# Changing a minibinder against a DUF2116 family Zn-ribbon protein

The target was a DUF2116 family Zn-ribbon domain-containing protein from Bacteroidota.

Target sequence: MEKLISCLECGGAMKGRRGKKFCSDQCRAAYHNTQKSDEEKKVLQLNSILRKNRSILKKLNPEGYTNLRPEVLKQLGFDFRFYTHQYKTDQDATYYFCYEWGYQVLEQQGKVLIVQWQKYMKPFSPLPK

Starting binder sequence: SYEESREELMKMIHEITAVHQRLLAAEKKYGKRSPEARRLRRKFDRMVREAIRRARAGGHERLERAFRRFEGV

Predicted starting complex, target first:
Amino acid sequence: MEKLISCLECGGAMKGRRGKKFCSDQCRAAYHNTQKSDEEKKVLQLNSILRKNRSILKKLNPEGYTNLRPEVLKQLGFDFRFYTHQYKTDQDATYYFCYEWGYQVLEQQGKVLIVQWQKYMKPFSPLPK
Amino acid sequence: SYEESREELMKMIHEITAVHQRLLAAEKKYGKRSPEARRLRRKFDRMVREAIRRARAGGHERLERAFRRFEGV
Repeated sequence: MEKLISCLECGGAMKGRRGKKFCSDQCRAAYHNTQKSDEEKKVLQLNSILRKNRSILKKLNPEGYTNLRPEVLKQLGFDFRFYTHQYKTDQDATYYFCYEWGYQVLEQQGKVLIVQWQKYMKPFSPLPK
Repeated sequence: SYEESREELMKMIHEITAVHQRLLAAEKKYGKRSPEARRLRRKFDRMVREAIRRARAGGHERLERAFRRFEGV
């Protein structure tokens, strides 16, 4: 079949078999380099969200045991969708950490407890040495 | 040392908070007079008393105030 198709990178007309995506190796390489850049942007965006979440928790609770309404966190821009890891305590509490700062939902009170990572919570050290 | 004592008290406040949530859930589900709620109340109260005693002995005034907020809760 001699149908004209468009290169995914440059948009130029080309002829080719079914499944041909690029008019040249140069366009193929440029397309894939752009895709790597977009993927890196997503990683950087998630890192930025996690760093902001960590900063908010640290600012509100320098002593590591502050108890507050979740609306306070939301008003500061905290994003509850993202955390780095969880820790489950011996008392069946779950902590959601953004690095060394985290929180627990206190369902019975409609509040959150801000927590700080402690050495007994190994094997996780959420910060570089 | 003061920092080691502080780390232990920080663990205790988290454990007390977790037990308190279990106590509140048991009281809601089974009633304050139920055997499970009464058991958790006794455990919670013991933990709070011990934490206050340790915080005072170690000179941790802010943590002592934090533990005292659990008295009578």

All structures and binding effects here are model predictions, and experiments might show otherwise.

## Design 1: E27Q

E27Q, in the binder's first helix, had a neutral influence on predicted binding. Neither glutamate nor glutamine made steady contact with the target, so the charge probably had little to act on. Binder His14 picked up packing against target Tyr95, to no evident benefit, and the starting design remained the incumbent.

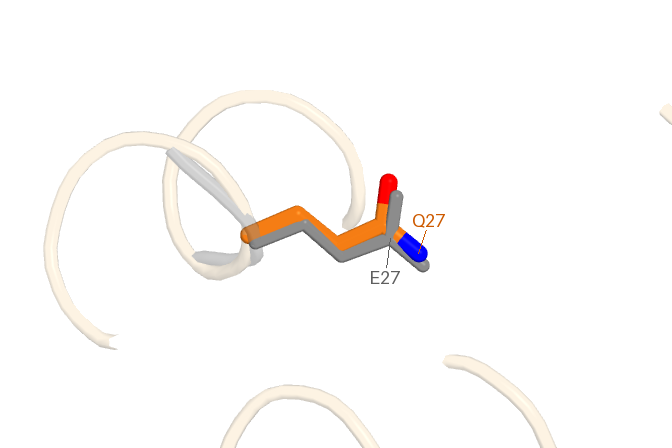
E27Q, with no target residue near enough to draw; close-ups show the old side chain in gray, the new in orange and target residues in blue. Throughout, dashed lines are the polar contacts of just the one model drawn; some don't hold up in repeat predictions, and the text doesn't count them.

## Design 2: A18E

Predicted binding after A18E, also in helix 1, was much stronger. The alanine had simply rested against target Gln91. Glutamate reached to the target's strands, hydrogen bonding to Thr89 and Tyr95 and packing against both and Ala93. A carboxylate is a good acceptor for hydroxyl groups, which plausibly explained the gain.

Elsewhere, binder His14 gained a hydrogen bond to target Tyr120, binder Gln21 bonded to the backbone of target Glu107, and binder Thr17 met target Gln104, while binder Val19 left target Gln91. This design became the incumbent.

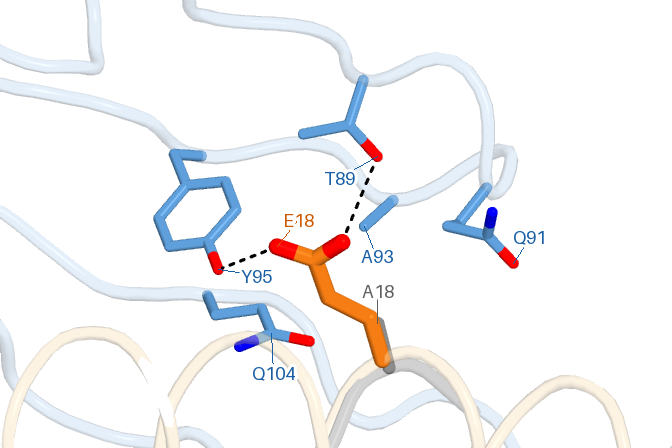
A18E beside target Thr89, Gln91, Ala93, Tyr95 and Gln104.

## Design 3: Q21H, K28I and R62Y

The variant combining Q21H and K28I in helix 1 with R62Y in helix 3 was predicted to perform far worse than the incumbent. It could not be placed reliably on the target, so only the old contacts could be read.

Binder Gln21 had packed against target Leu106 and Gln108 and hydrogen bonded to Gln109 and the backbone of Glu107 and Gln108. Binder Arg62 had formed a salt bridge with target Glu63, whereas binder Lys28 only grazed target Gln108. A rigid histidine might not reproduce the glutamine's bonds, and tyrosine lacks arginine's charge, but the blame could not be assigned. All three changes were dropped.

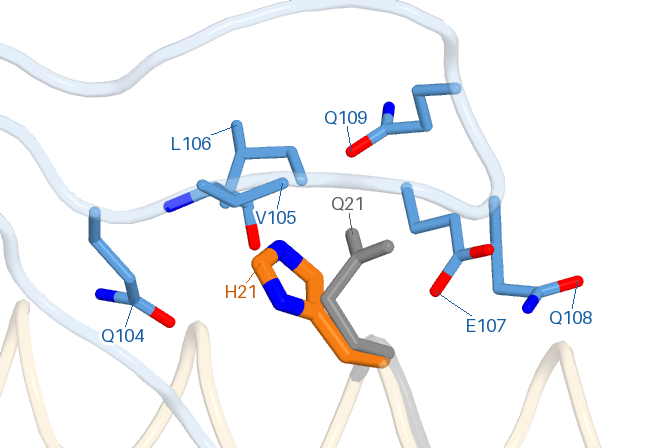
Q21H, with the variant laid onto the earlier design's pose, beside target Gln104 through Gln109.

## Design 4: E18D

Judged against the incumbent, E18D greatly diminished predicted binding. Aspartate kept the charge but only packed against target Gln91, losing the contacts with Thr89, Ala93 and Tyr95. Several neighboring contacts went too, including the bond from binder Gln21 to the target's Glu107 backbone. Being a methylene shorter, aspartate presumably could not reach the hydroxyls. Glu18 stayed.

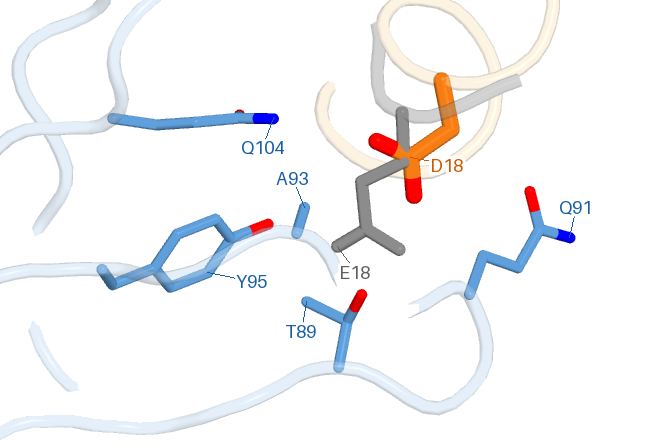
E18D with target Thr89, Gln91, Ala93, Tyr95 and Gln104.

## Design 5: F70N

F70N, in helix 3, had little influence on predicted binding. The phenylalanine had made no steady target contact, while asparagine packed against target Tyr65.

Helix 1 traded contacts at the same time. Binder Met10 and Ile13 gained packing on target Gln116 and Leu113, respectively, and binder His14 switched its hydrogen bond from target Tyr120 to Tyr95. Binder Thr17 lost target Gln104 and Leu106. Gains and losses may have cancelled, and the incumbent stood.

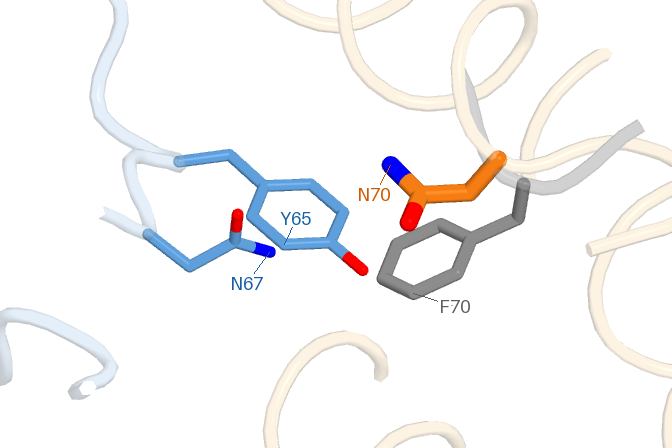
F70N near target Tyr65 and Asn67, with the old binder laid onto the new pose.

## Design 6: L63V

Computed binding after L63V was about the same. Binder Leu63, in helix 3, had packed against target Tyr65, and the shorter valine hardly reached that ring. The contact therefore seemed dispensable, at least with another hydrophobic residue in place. Leucine was retained.

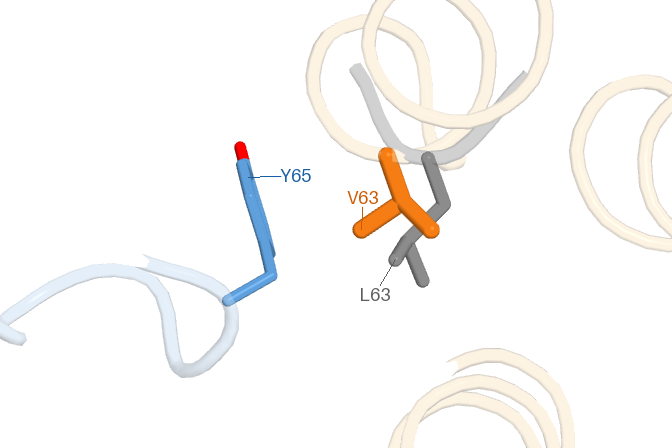
L63V next to target Tyr65.

## Design 7: H20Y

The H20Y variant performed on par with the incumbent in the predictions. Binder His20, in helix 1, had only brushed target Gln109, and the larger tyrosine packed against it. However, the adjacent binder Gln21 lost its packing on target Gln108 and its bond to the Glu107 backbone, perhaps offsetting the added surface. The change was not kept.

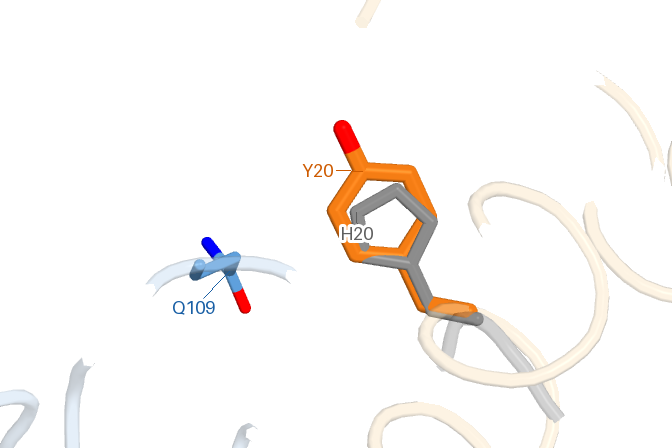
H20Y next to target Gln109.

## Design 8: T17V

Relative to the incumbent, T17V sharply reduced predicted binding. Binder Thr17, midway along helix 1, had packed against the target's strand residues Gln104, Leu106 and Leu113. Valine kept only Leu113. Binder Glu18 also lost packing on target Tyr95, binder Arg22 lost packing on target Gln91, and binder Gln21 lost its bond to the target's Glu107 backbone.

Valine is close to threonine in shape, with a methyl replacing the hydroxyl, which suggested that polarity mattered here. Yet Thr17 showed no hydrogen bond to the target in this incumbent, so the contacts explained the penalty only in part. Threonine stayed.

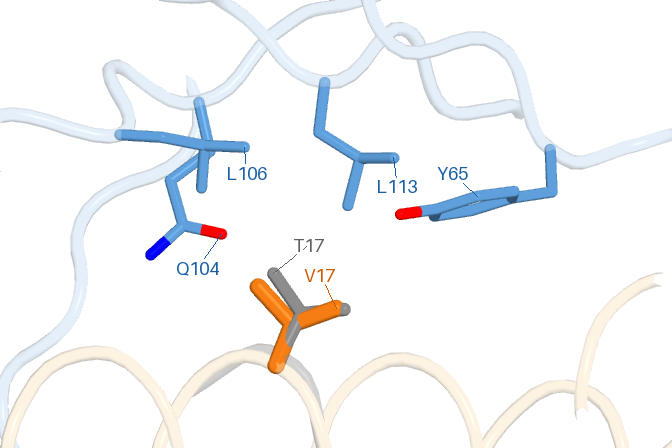
T17V among target Tyr65, Gln104, Leu106 and Leu113.

## Design 9: E36A, E64L and F70N

Together, E36A in helix 2 and E64L and F70N in helix 3 favored predicted binding. Binder positions 36 and 64 made no steady target contact before or after. Asn70, unlike the phenylalanine, engaged a target loop: it packed along Tyr65, Thr66 and Asn67, hydrogen bonded to the backbone of Tyr65 and Asn67, and bonded to Asn67 through its own backbone. An amide, being both donor and acceptor, suits exposed main chain.

Binder Thr17 now hydrogen bonded to target Tyr65, and binder Glu7 and Met10 packed on target Lys119 and Gln118, respectively. Some packing by binder residues 17, 18 and 22 was lost. Since F70N alone had been neutral, the credit belonged to the combination; the other changes may have acted indirectly, through charge or the binder's fold. All three were carried into the new incumbent.

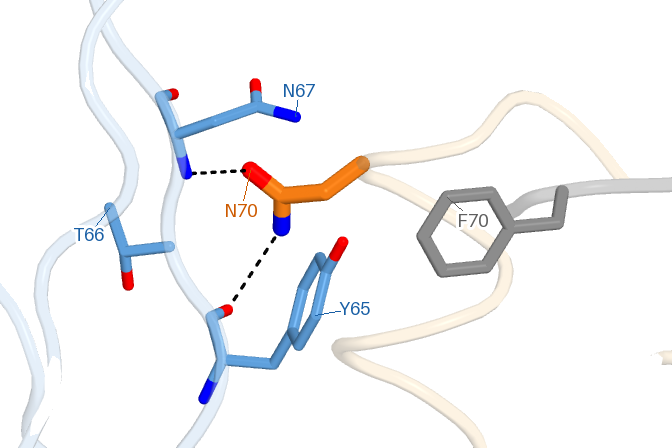
F70N beside target Tyr65, Thr66 and Asn67, with the old binder laid onto the new pose.

## Design 10: L63H

Modelled binding after L63H was much weaker. Binder Leu63 now lay against target Gly64, and histidine did likewise, so the direct contact did not explain the drop. The losses were elsewhere: binder Asn70 gave up its packing on target Thr66 and its own backbone's bond to target Asn67, and binder Met10 left target Gln118.

With valine tolerated earlier, one reading was that position 63 needed an aliphatic side chain to seat helix 3, a job a polar ring would do poorly. Leucine stayed.

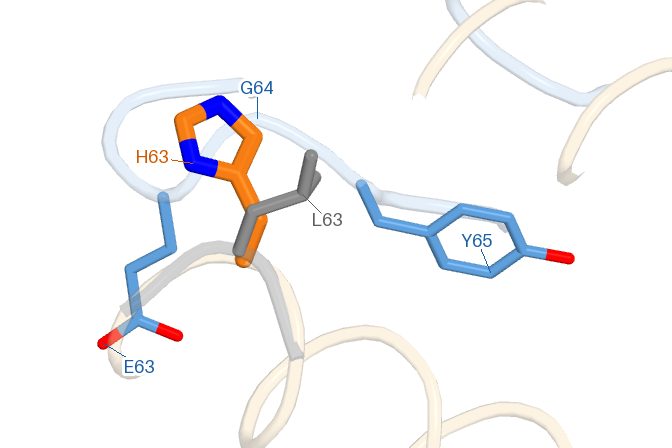
Binder change L63H facing target Glu63, Gly64 and Tyr65.

## Design 11: E27Q

Tried on the current incumbent, E27Q was predicted to perform about as well as its parent. Once again, neither side chain at this helix 1 position held a contact with the target, and the change was left behind.

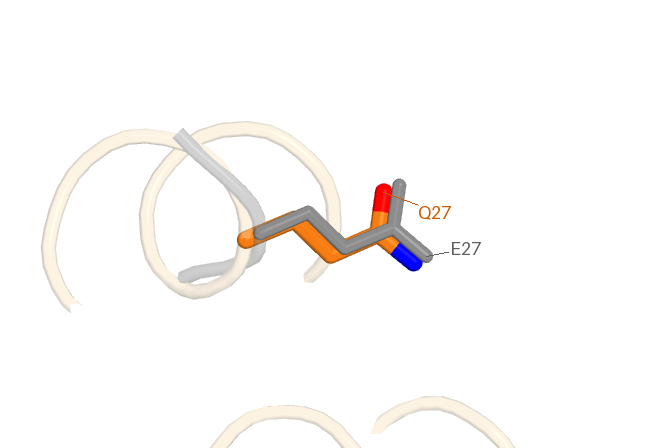
E27Q, with no target residue close enough to be drawn.

## Design 12: E71M

Judged against the incumbent, E71M improved predicted binding. Binder Glu71, near the end of helix 3, had packed against target Tyr65 and hydrogen bonded to it. Methionine scarcely touched that residue, and binder Thr17 lost its packing on target Leu106.

The contacts thus did not account for the gain. Removing a negative charge near the helix's C-terminus might have helped, but that was conjecture. This design became the incumbent.

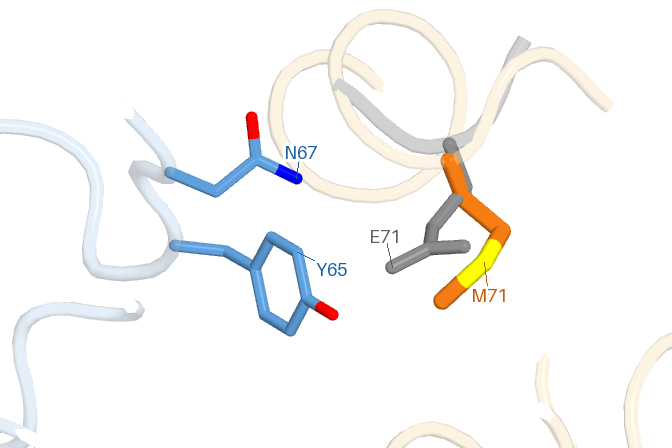
E71M near target Tyr65 and Asn67.

## Design 13: E7D, M10T and T17V

E7D, M10T and T17V, all in helix 1, together disfavored predicted binding. Binder Glu7 had formed a salt bridge with target Lys119, whereas the shorter aspartate only skimmed target Gln118. Binder Thr10 packed on Gln118 as methionine had. Binder Val17 packed against target Tyr65 and Leu113 but could not make threonine's hydrogen bond to Tyr65.

Binder Glu18 also lost its bond to target Tyr95, and binder Asn70 lost its bond to the target's Tyr65 backbone and its packing on Thr66. T17V was a suspect given its earlier result, but the lost salt bridge could also have contributed. None of the changes was kept.

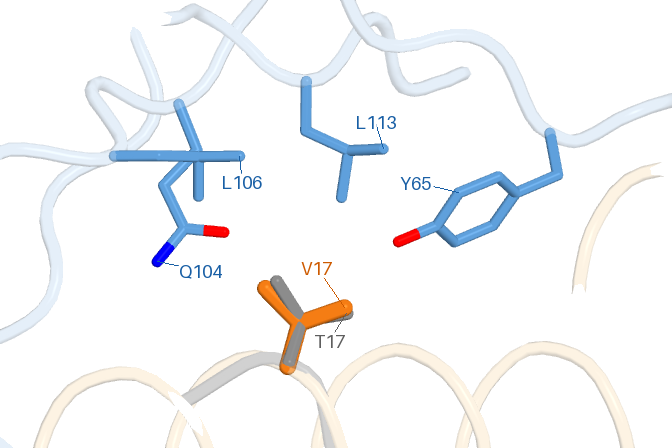
T17V with target Tyr65, Gln104, Leu106 and Leu113.

## Design 14: R22K

Predicted binding after R22K was essentially unchanged. Like arginine, lysine at this helix 1 position hydrogen bonded to target Gln91, so either long, flexible donor seemed adequate. The incumbent kept Arg22.

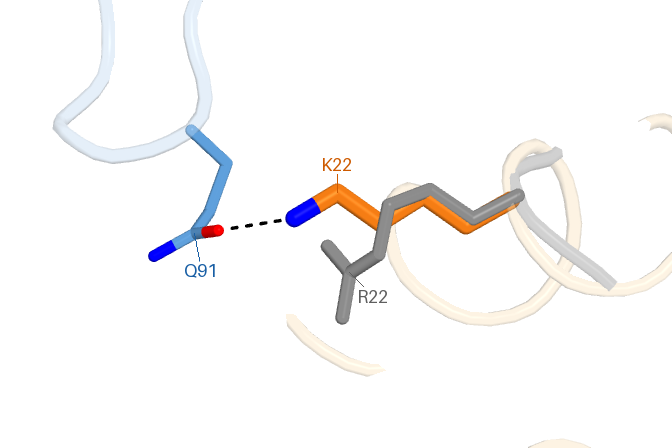
R22K next to target Gln91.

## Design 15: E18L

The E18L variant was predicted to perform on par with the incumbent. Leucine retained packing on target Gln91 and Ala93 but lost glutamate's hydrogen bonds to Thr89 and Tyr95. Binder His14 gained packing on target Tyr120, and binder Arg22 moved its hydrogen bond to the backbone of target Gln91. Either these adjustments compensated or the glutamate's bonds mattered less in this background. Glu18 stayed.

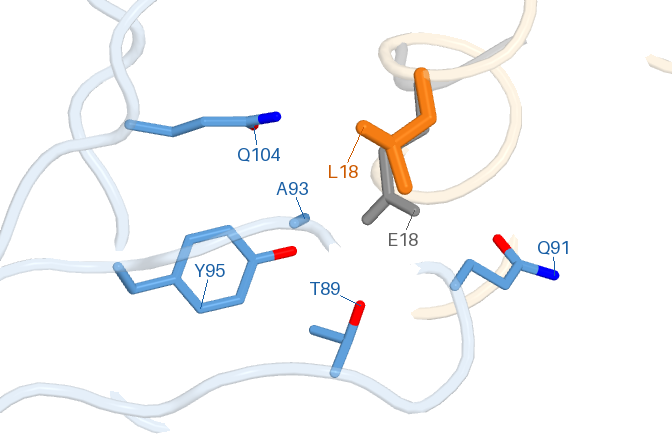
E18L beside target Thr89, Gln91, Ala93, Tyr95 and Gln104.

## Design 16: E18A

Compared with the incumbent, E18A conferred no appreciable change in predicted binding. The restored alanine packed only against target Gln91, and binder Arg22 lost its hydrogen bond to that residue.

The same difference, alanine versus glutamate, had mattered greatly in design 2, and aspartate had fared badly soon afterward. Possibly the contacts acquired since, notably around binder Asn70, held the pose well enough to make Glu18 dispensable. The incumbent was unchanged.

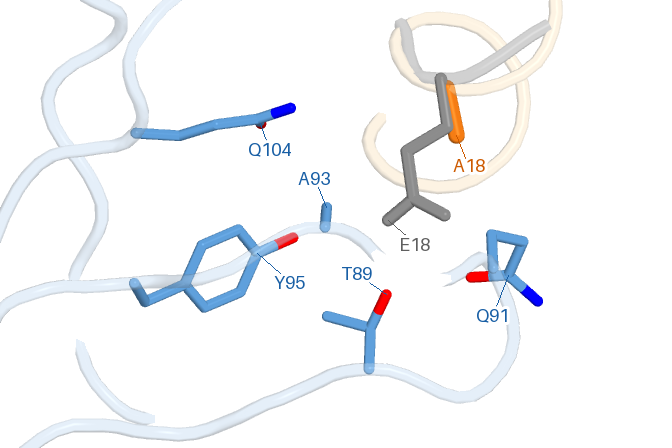
E18A beside target Thr89, Gln91, Ala93, Tyr95 and Gln104.

## The final design

The best overall was design 12, carrying A18E, E36A, E64L, F70N and E71M. It was predicted to bind far better than the start, with a confidently modelled interface.

Final binder sequence: SYEESREELMKMIHEITEVHQRLLAAEKKYGKRSPAARRLRRKFDRMVREAIRRARAGGHERLLRAFRRNMGV

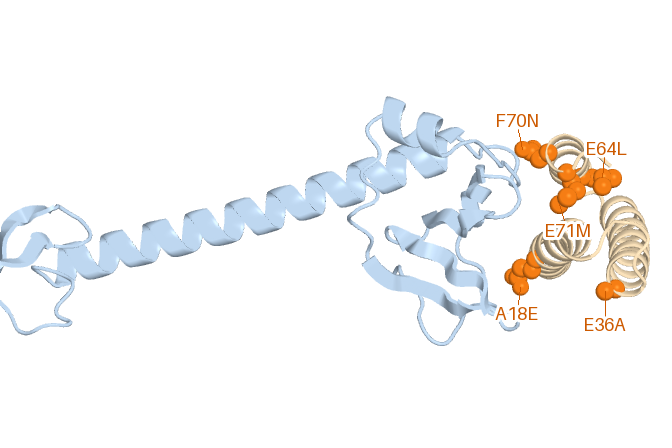
The final complex, with the target in pale blue, the binder in pale orange and side chains that differ from the start as orange spheres.

## What this target wants from a binder

The predictions favored a helix 1 that offered well-placed polar groups amid its packing. Threonine was preferred at binder position 17, between target Tyr65 and Leu113. Glutamate at 18 reached target Thr89 and Tyr95, a large advantage early on, although leucine or alanine sufficed later. Arginine or lysine at 22 served target Gln91. Binder Gln21 bonded to the target's 107–109 loop and binder Glu7 paired with target Lys119, though neither was changed alone. Binder His14, against target Val115 and Tyr120, was never varied.

On helix 3, the predictions favored an aliphatic residue at binder position 63, and Asn70 against the target's 65–67 loop when accompanied by Ala36 and Leu64. Methionine was preferred to glutamate at 71, for reasons the contacts left unclear.

The changes to avoid, by these predictions, were valine at binder position 17, aspartate at 18, histidine at 63, and the combinations Q21H/K28I/R62Y and E7D/M10T/T17V. Extra bulk at 20 and loss of charge at 27 brought no computed benefit.